# A minibinder on an EF-hand domain from Hexamita inflata

The binder covers a mostly helical surface of this Hexamita inflata EF-hand domain, where exposed hydrophobic side chains are bordered by charged residues and accessible backbone. Its helices 1 and 4 supply most of the contacts.

Target sequence: MGCGGMQMESEFIEPIEVHWELRKHFQNMPQSASMVIVHLLDRNNDGHLNKAEFKSFMSIMDDINNESDVYKLLFKAMDTNNSNTIDAKELSVFFNTLKINVNPLMFGDKLNQDAFQKVIAPYMNSFVGDDFIPFADVK

Starting binder: PSKRFLRNSRMFGLVYGGYKKKFDRVVDEYKDDEELLINKLMEVVEKRPRYKEYFLEFVREELQ

A model of the two together, with the target as the first chain:
């Protein structure tokens, strides 16, 4: 009977659990890249994901089938308002997280998934490192 | 230590809330000595065994 608090405790998801799910799909995903994904999902920056944020993450992971889907993962994780586009503010969060000094306005606004992939492809080594995934040919 | 390791150490502090300021301060102070930096960051997380374990795994991955 006295287990009501246990349900509340299980509503918080530790960042390492996101990493474990990512490793199921991306075998060489380093913890550092997973931390970027967690940061993109953790809107109140408290070091935990709430239940809704984790459910959204798991829905994204249901769509992931291969290594090339890392762009879909980033796109959906960054698209916080489900607009199916990435605006300059959302893109700025990604670049600032990786300490990449570029002006996101130079890439336009409201990038669809294909445009987003072309914009971030040159920076994927900063995200996942050189040994992780072949990035898509941007030309 | 590499610039990538320093960046990712700051990211560890950022993602695990409550540690951002302390991790940034330690990285700024000890950036020229990798072994000492790791030891000082370990001291920051030492009282929380789960985060200590995550930090050790992080270091292992970054230094391979």
């Amino acid at each position: 009977m006295g287990c009501g608090g246990m349900q509340m405790e299980s509503e918080f998801i530790e960042p390492i659990e996101v990493h474990w799910e990512l490793r199921k799909h991306f075998q060489n995903m380093p913890q550092s890249a997973s931390m970027v994904i967690v940061h993109l999902l953790d809107r109140n920056n408290d070091g935990h994901l709430n239940k809704a944020e984790f459910k959204s993450f798991m829905s994204i992971m249901d769509d992931i089938n291969n290594e090339s889907d890392v762009y879909k993962l980033l796109f959906k994780a960054m698209d916080t308002n489900n607009s199916n586009t990435i605006d300059a503010k959302e893109l700025s969060v990604f670049f600032n997280t990786l300490k990449i000094n570029v002006n996101p306005l130079m890439f336009g606004d409201k990038l669809n998934q294909d445009a987003f992939q072309k914009v971030i492809a040159p920076y994927m080594n900063s995200f996942v490192g050189d040994d992780f995934i072949p990035f898509a040919d941007v030309k | 230590p590499s610039k990538r390791f320093l960046r990712n150490s700051r990211m560890f502090g950022l993602v695990y809330g409550g540690y951002k300021k302390k991790f940034d301060r330690v990285v700024d102070e000890y950036k020229d000595d990798e072994e000492l930096l790791i030891n000082k960051l370990m001291e920051v997380v030492e009282k929380r065994p789960r985060y200590k374990e995550y930090f050790l795994e992080f270091v292992r991955e970054e230094l391979q």

Helix 1 runs from target Ser126 across Met35 to His39, while helix 4 lies along target Glu14, Ile16, Arg23 and Gln31. Every structure here is computed, and every statement about binding comes from prediction rather than measurement. All mutations are in the binder, and each mutant is compared with the parent sequence, the best design up to that point.

## The polar contacts of helices 1 and 4

The first mutant is Glu61Pro + Glu62Leu. Glu61 forms a salt bridge with target Arg23 and a hydrogen bond to the Gln31 backbone, while Glu62 bonds to target Ser32. From what the model says, the pair likely diminishes binding. No reliable pose emerges. Neither new side chain can make those polar contacts, and proline may also disturb the helix.

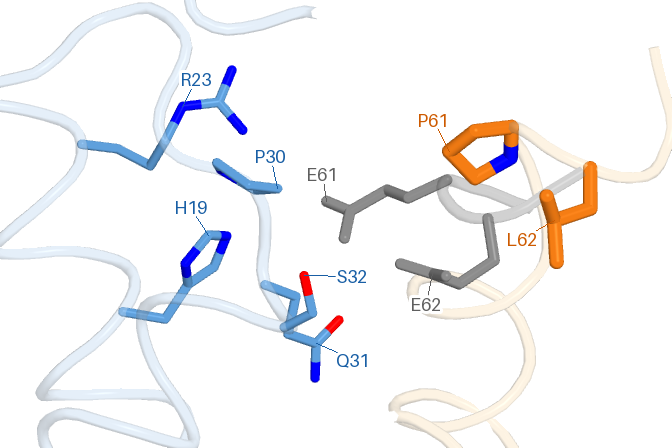
Glu61Pro + Glu62Leu near target Arg23, Gln31 and Ser32, with old side chains gray, new ones orange and target residues blue. Throughout, dashed lines are the polar contacts of just the one model drawn; some don't hold up in repeat predictions, and the text doesn't count them.

Asn8Thr + Tyr51Ser alters an asparagine resting on target Ser32 and a tyrosine hydrogen-bonded to target Glu14. Predicted binding drops steeply, and the binder cannot be placed with confidence. Serine is probably too short to reach that glutamate, and threonine suits helices poorly, so either could be responsible.

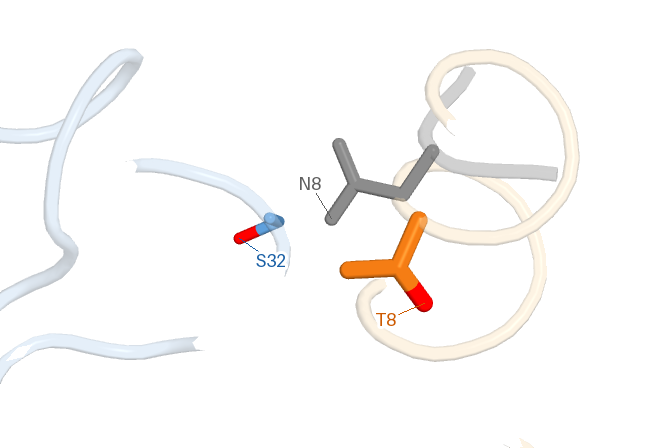
Asn8Thr beside target Ser32.

In Lys3Glu + Glu57Asp, the old lysine has no steady contact and the glutamate only brushes target Gln31. This form is predicted to grip the target more tightly, and it becomes the parent sequence. Glu3 stays clear of the target and Asp57 still just grazes its Gln31, so the contacts leave the gain unexplained.

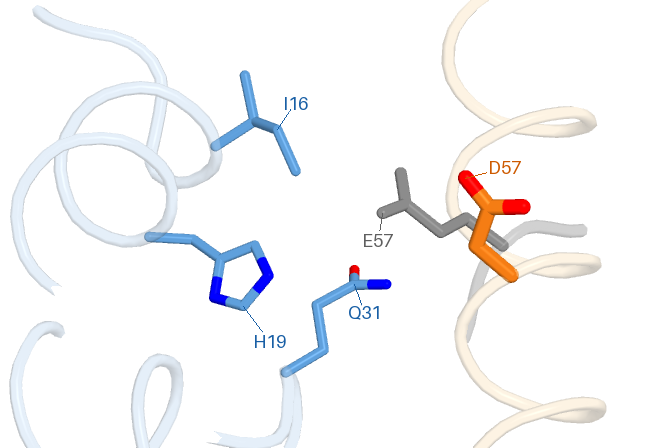
Glu57Asp near target Ile16, His19 and Gln31.

## Around target His39 and Ser126

Leu14Lys + Asp32Asn changes a leucine lying against target His39 and a loop aspartate with no lasting target contact. We'd expect this variant to bind more weakly than the parent sequence. Lys14 keeps the histidine contact and adds a hydrogen bond to target Asn45, but binder Met11 leaves target Thr97. An extra hydrogen bond evidently need not improve the prediction.

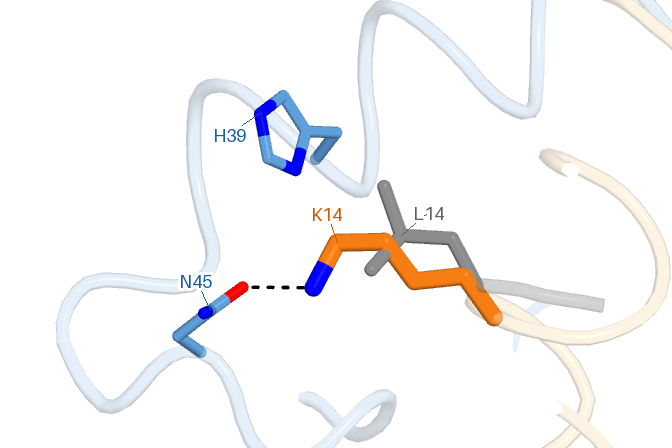
Leu14Lys with target His39 and Asn45.

Arg4Thr + Phe12Tyr + Glu62Lys spans both helices. Arg4 bonds to the backbone of target Asn125 and Ser126, Phe12 sits on target Met35, and Glu62 bonds to target Ser32. The computed verdict is a large loss, with no dependable pose. Shortening the arginine, adding a hydroxyl near the methionine and reversing a charge are all plausible causes.

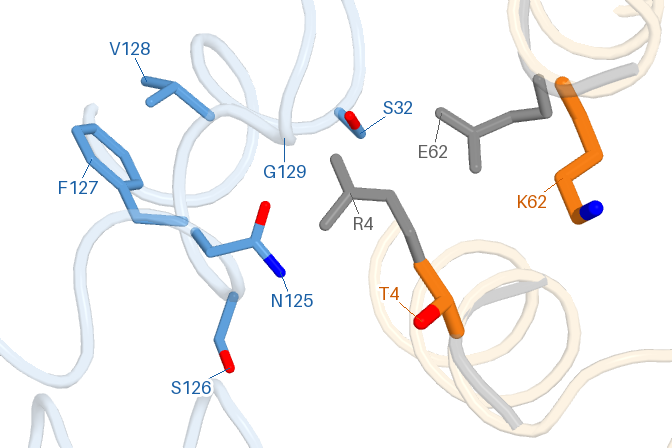
Arg4Thr + Glu62Lys laid onto the parent's pose, near target Ser32, Asn125 and Ser126.

Leu14Lys + Asp32Asn + Val45Leu revisits the leucine on target His39 and the loop aspartate, adding a helix 3 valine that has no steady target contact. Carrying all three, the binder is predicted to be stronger, and this becomes the parent sequence. Lys14 rests on target His39, binder Tyr16 trades its bond with target Gln31 for one to the Ile16 backbone, and binder Tyr51 settles against target Glu14. Binder Met11 again leaves target Thr97.

Since the other two mutations lost ground without it, Val45Leu makes the difference here. Leu45 stays off the target, so it may act through the binder's own packing.

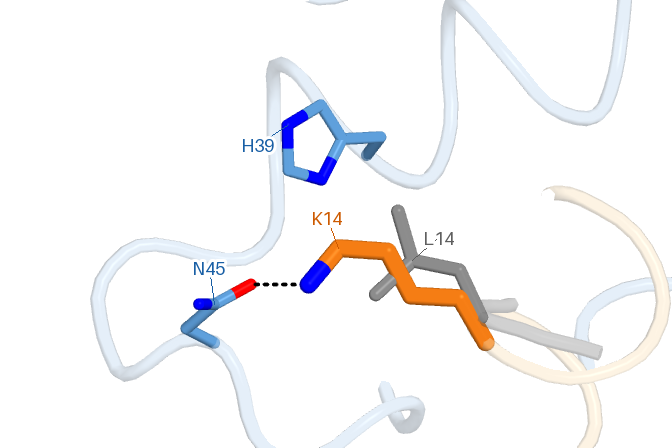
Leu14Lys alongside target His39 and Asn45.

Lys14Asn + Val15Leu changes that lysine on target His39 and a valine nestled among target Pro15, Met35 and Val38. In the model, the pair has essentially no effect on binding, and the parent sequence stays. Asn14 only grazes the target, whereas Leu15 keeps the valine's partners and reaches target Gly47. Binder Met11 also picks up target Val36. Lost and gained packing may cancel.

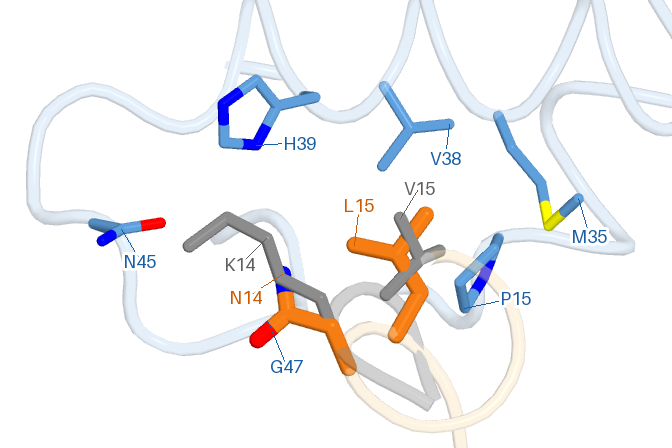
Lys14Asn + Val15Leu among target Pro15, Met35, Val38, His39 and Gly47.

## Helix 2 and the target Leu98 edge

Lys20Ala shortens a helix 2 residue that makes no stable contact with the target. Predicted binding rises, and the mutation is carried forward. Ala20 makes no contact either. Alanine favors helices and removes a positive charge from a lysine-rich stretch, so it may steady the fold, though the interface itself offers no explanation.

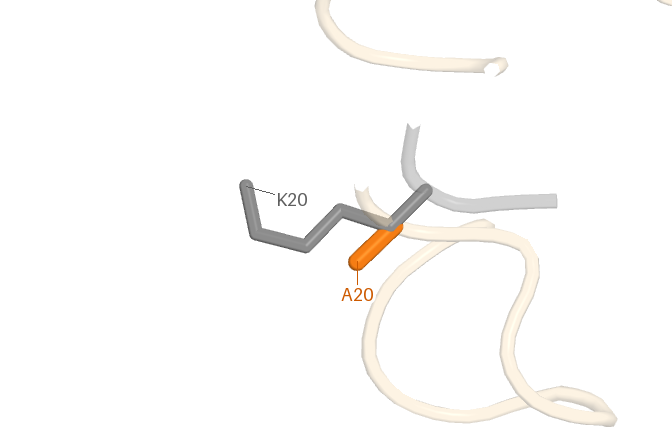
Lys20Ala, with no target residue close enough to be drawn.

Arg7His + Gly18Ser pairs an interface residue with a loop glycine that stays off the target. Arg7 lies along target Leu98 and Lys99 and bonds to the backbone of Leu98 and Ser126. This form is modelled as gripping far less tightly. His7 keeps target Lys99 but bonds to the Thr97 backbone instead, and binder Asn8, Met11 and Tyr16 each lose packing. Histidine probably cannot bridge the backbone groups that arginine reaches, although Ser18, still without contacts, could also strain the loop.

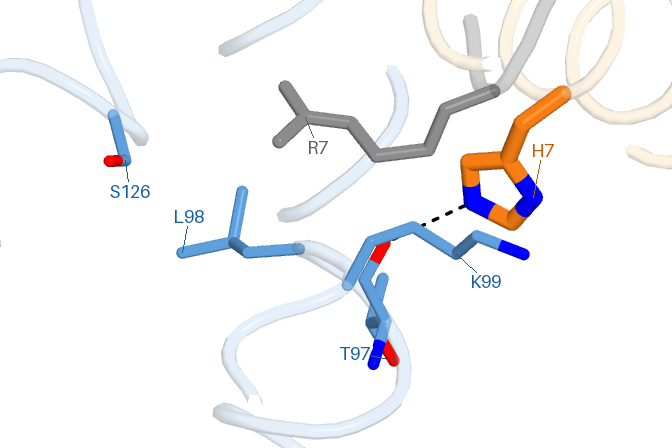
Arg7His with target Thr97, Leu98, Lys99 and Ser126.

## Target Met35 and Gln31

Phe12Asp + Phe58Ile replaces two rings that lie on target Met35, with Phe58 also touching target Gln31. We'd expect much weaker binding than the parent's. The model finds no convincing pose. Methionine packs well against aromatic faces, and a carboxylate and a smaller branched side chain are probably poor substitutes.

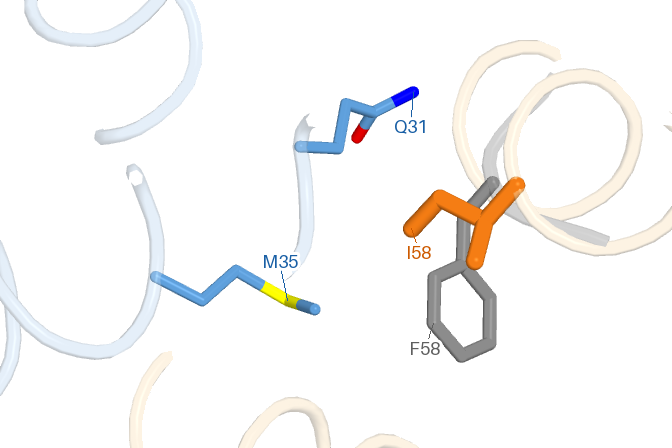
Phe58Ile laid onto the parent's pose, beside target Gln31 and Met35.

Asn8Leu + Phe12Tyr + Glu61Leu alters the asparagine on target Ser32, the ring on target Met35 and the glutamate that engages target Arg23 and Gln31. The prediction comes back as a heavy loss, again without a trustworthy pose. Leucine cannot form the salt bridge, but the blame cannot be divided. Tyr12 has now appeared in two such mutants, though never alone.

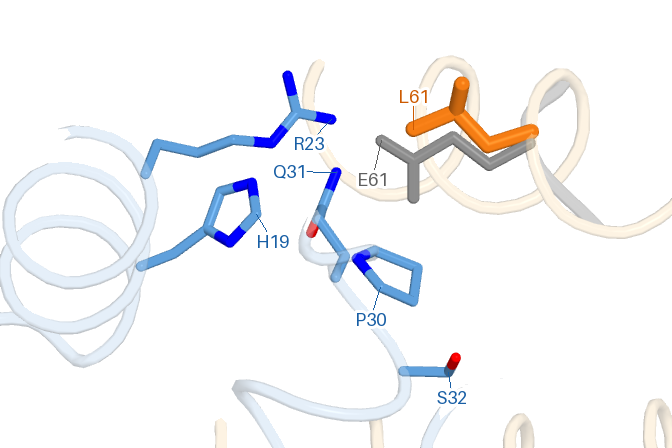
Glu61Leu laid onto the parent's pose, near target Arg23 and Gln31.

Tyr54Ala + Glu61Asp shortens that same glutamate and a tyrosine whose ring covers target Ile16 and Trp20 while its backbone bonds to target Gln31. With both mutations, the binder is predicted to be far weaker. Asp61 retains the salt bridge and backbone bond, but Ala54 scarcely reaches the target. New hydrogen bonds from binder Tyr16 and Asp57 to target Gln31 do not compensate. The missing ring is the likelier cause, although it is not tested separately.

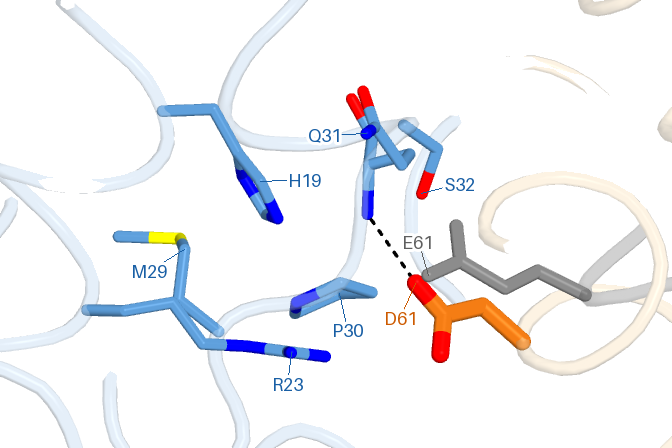
Glu61Asp with target Arg23, Pro30 and Gln31.

## The target-facing side of helix 1

Lys14Leu + Lys31Glu restores the original leucine against target His39 and reverses the charge of a loop residue with no steady contact. According to the model, this likely diminishes binding a great deal. Leu14 still meets the histidine and Glu31 stays off the target. Farther along, binder Arg4 and Arg7 shift toward target Phe127, losing their respective bonds to the target's Ser126 and Leu98 backbone. That shift may be the cost, though its cause is unclear.

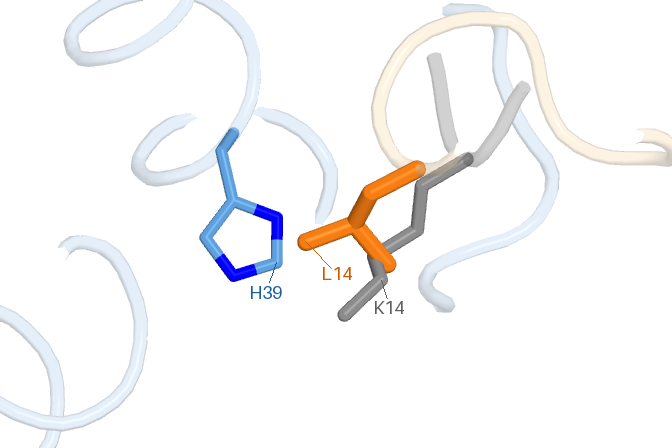
Lys14Leu against target His39.

Asn8Tyr puts a large ring where asparagine rests on target Ser32. Computed binding falls sharply. Tyr8 itself is well connected, touching target Ser32, Met35 and Val36 and bonding to the backbone of Ser126 and Phe127. However, binder Arg7 loses its bond to target Leu98, and binder Tyr16 comes off target Ile16. The ring probably wedges the helix out of its preferred position.

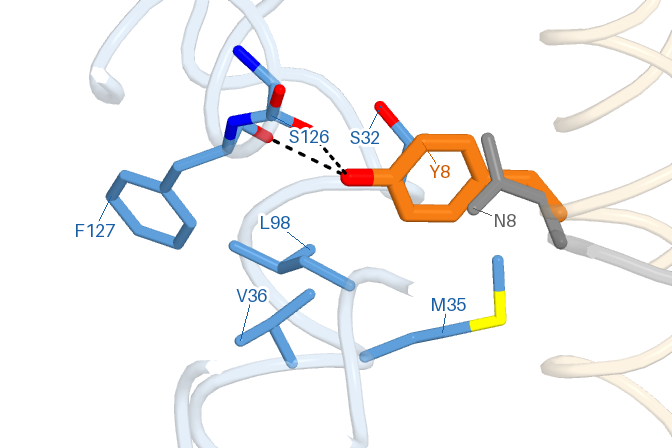
Asn8Tyr among target Ser32, Met35, Val36, Ser126 and Phe127.

Val15Ala trims the side chain held by target Pro15, Met35 and Val38. The alanine form is expected to grip much less tightly. Ala15 no longer reaches target Val38 and binder Phe58 slips off target Gln31, although binder Lys14 gains a bond to target Asn45. Given that leucine was tolerated alongside Asn14, this hollow seems to need at least valine's bulk.

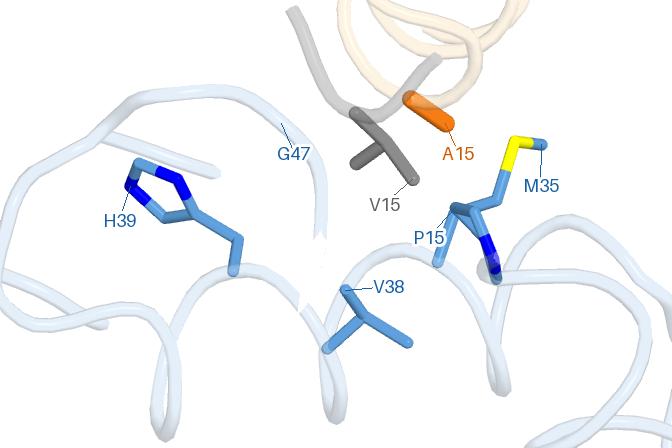
Val15Ala facing target Pro15, Met35 and Val38.

Lys14Gly removes the side chain lying on target His39. We'd expect binding well below the parent's. Gly14 only skims target Gly47, binder Met11 moves from target His39 to Val36, and binder Phe58 loses target Gln31. Uncovering the histidine may matter, but Asn14 hardly touched it either, so glycine's tendency to loosen a helix probably contributes.

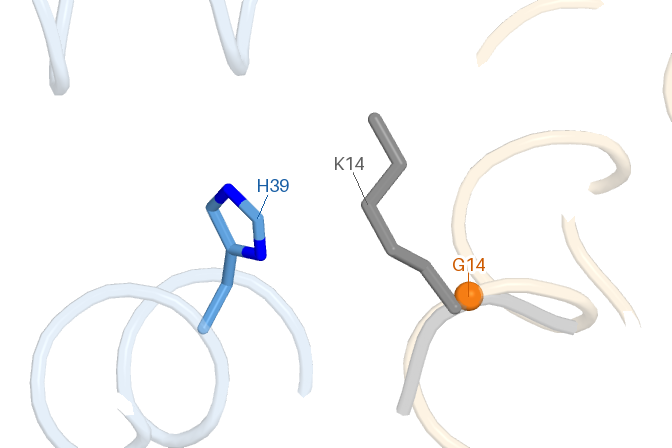
Lys14Gly opposite target His39.

Lys14Leu + Lys31Glu + Glu53Leu again swaps the lysine on target His39 and the loop lysine, now with a helix 4 glutamate that has no steady target contact. The predicted result is about neutral, so the parent sequence stays. Leu14 rests on the histidine, and although binder Met11 and Phe58 lose some packing, binder Arg4 and Arg7 keep their backbone bonds. Glu53Leu thus offsets the earlier pair's large loss without touching the target, perhaps by stabilizing helix 4.

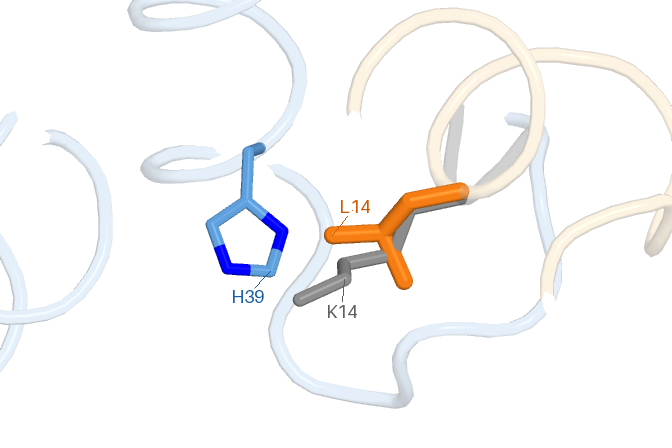
Lys14Leu next to target His39.

Lys14Tyr sets an aromatic ring in place of the lysine on target His39. Carrying it, the binder is predicted to be much weaker. Tyr14 contacts target His39 and Lys99, but binder Arg4 and Arg7 slide toward target Phe127 and give up their bonds to the Ser126 and Leu98 backbone, respectively. The same shift accompanied Lys14Leu + Lys31Glu, which suggests that the seating of helix 1 matters more than added local contact.

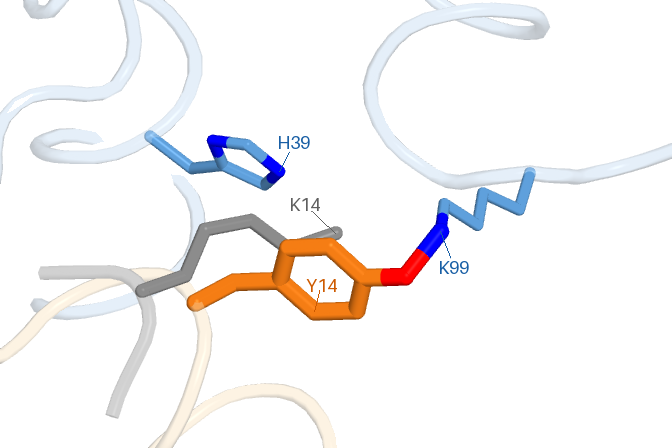
Lys14Tyr with target His39 and Lys99.

## The whole interface

The best design carries Lys3Glu + Leu14Lys + Lys20Ala + Asp32Asn + Val45Leu + Glu57Asp. It is predicted to bind far better than the starting binder, with a confidently modelled interface.

Best binder: PSERFLRNSRMFGKVYGGYAKKFDRVVDEYKNDEELLINKLMEVLEKRPRYKEYFLDFVREELQ

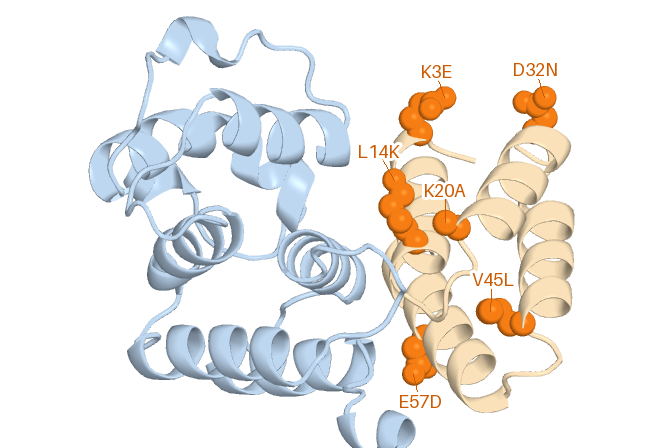
The final complex, with the target pale blue, the binder pale orange and side chains that differ from the start as orange spheres.

The predictions favor hydrophobic cover for target Met35, supplied by binder Met11, Phe12, Phe58 and an aliphatic residue at least as large as valine at position 15. Binder Tyr16 and Tyr54 extend that cover over target Pro15, Ile16 and Trp20. Around the rim, they favor long arginines at binder positions 4 and 7 for the target's Ser126 and Leu98 backbone, Tyr51 for target Glu14, an acid at 61 for target Arg23, and Glu62 for target Ser32. Many of these were changed only in combination, so their individual weights are uncertain.

Binder position 8 appears to need a modest side chain such as asparagine. Position 14 accepts lysine, leucine or asparagine, depending on the accompanying mutations. The clearest things to avoid are tyrosine at 8 or 14, glycine at 14 and alanine at 15. Beyond that, the predictions favor preserving the existing contacts and tuning positions off the interface, as with Ala20 and Leu45.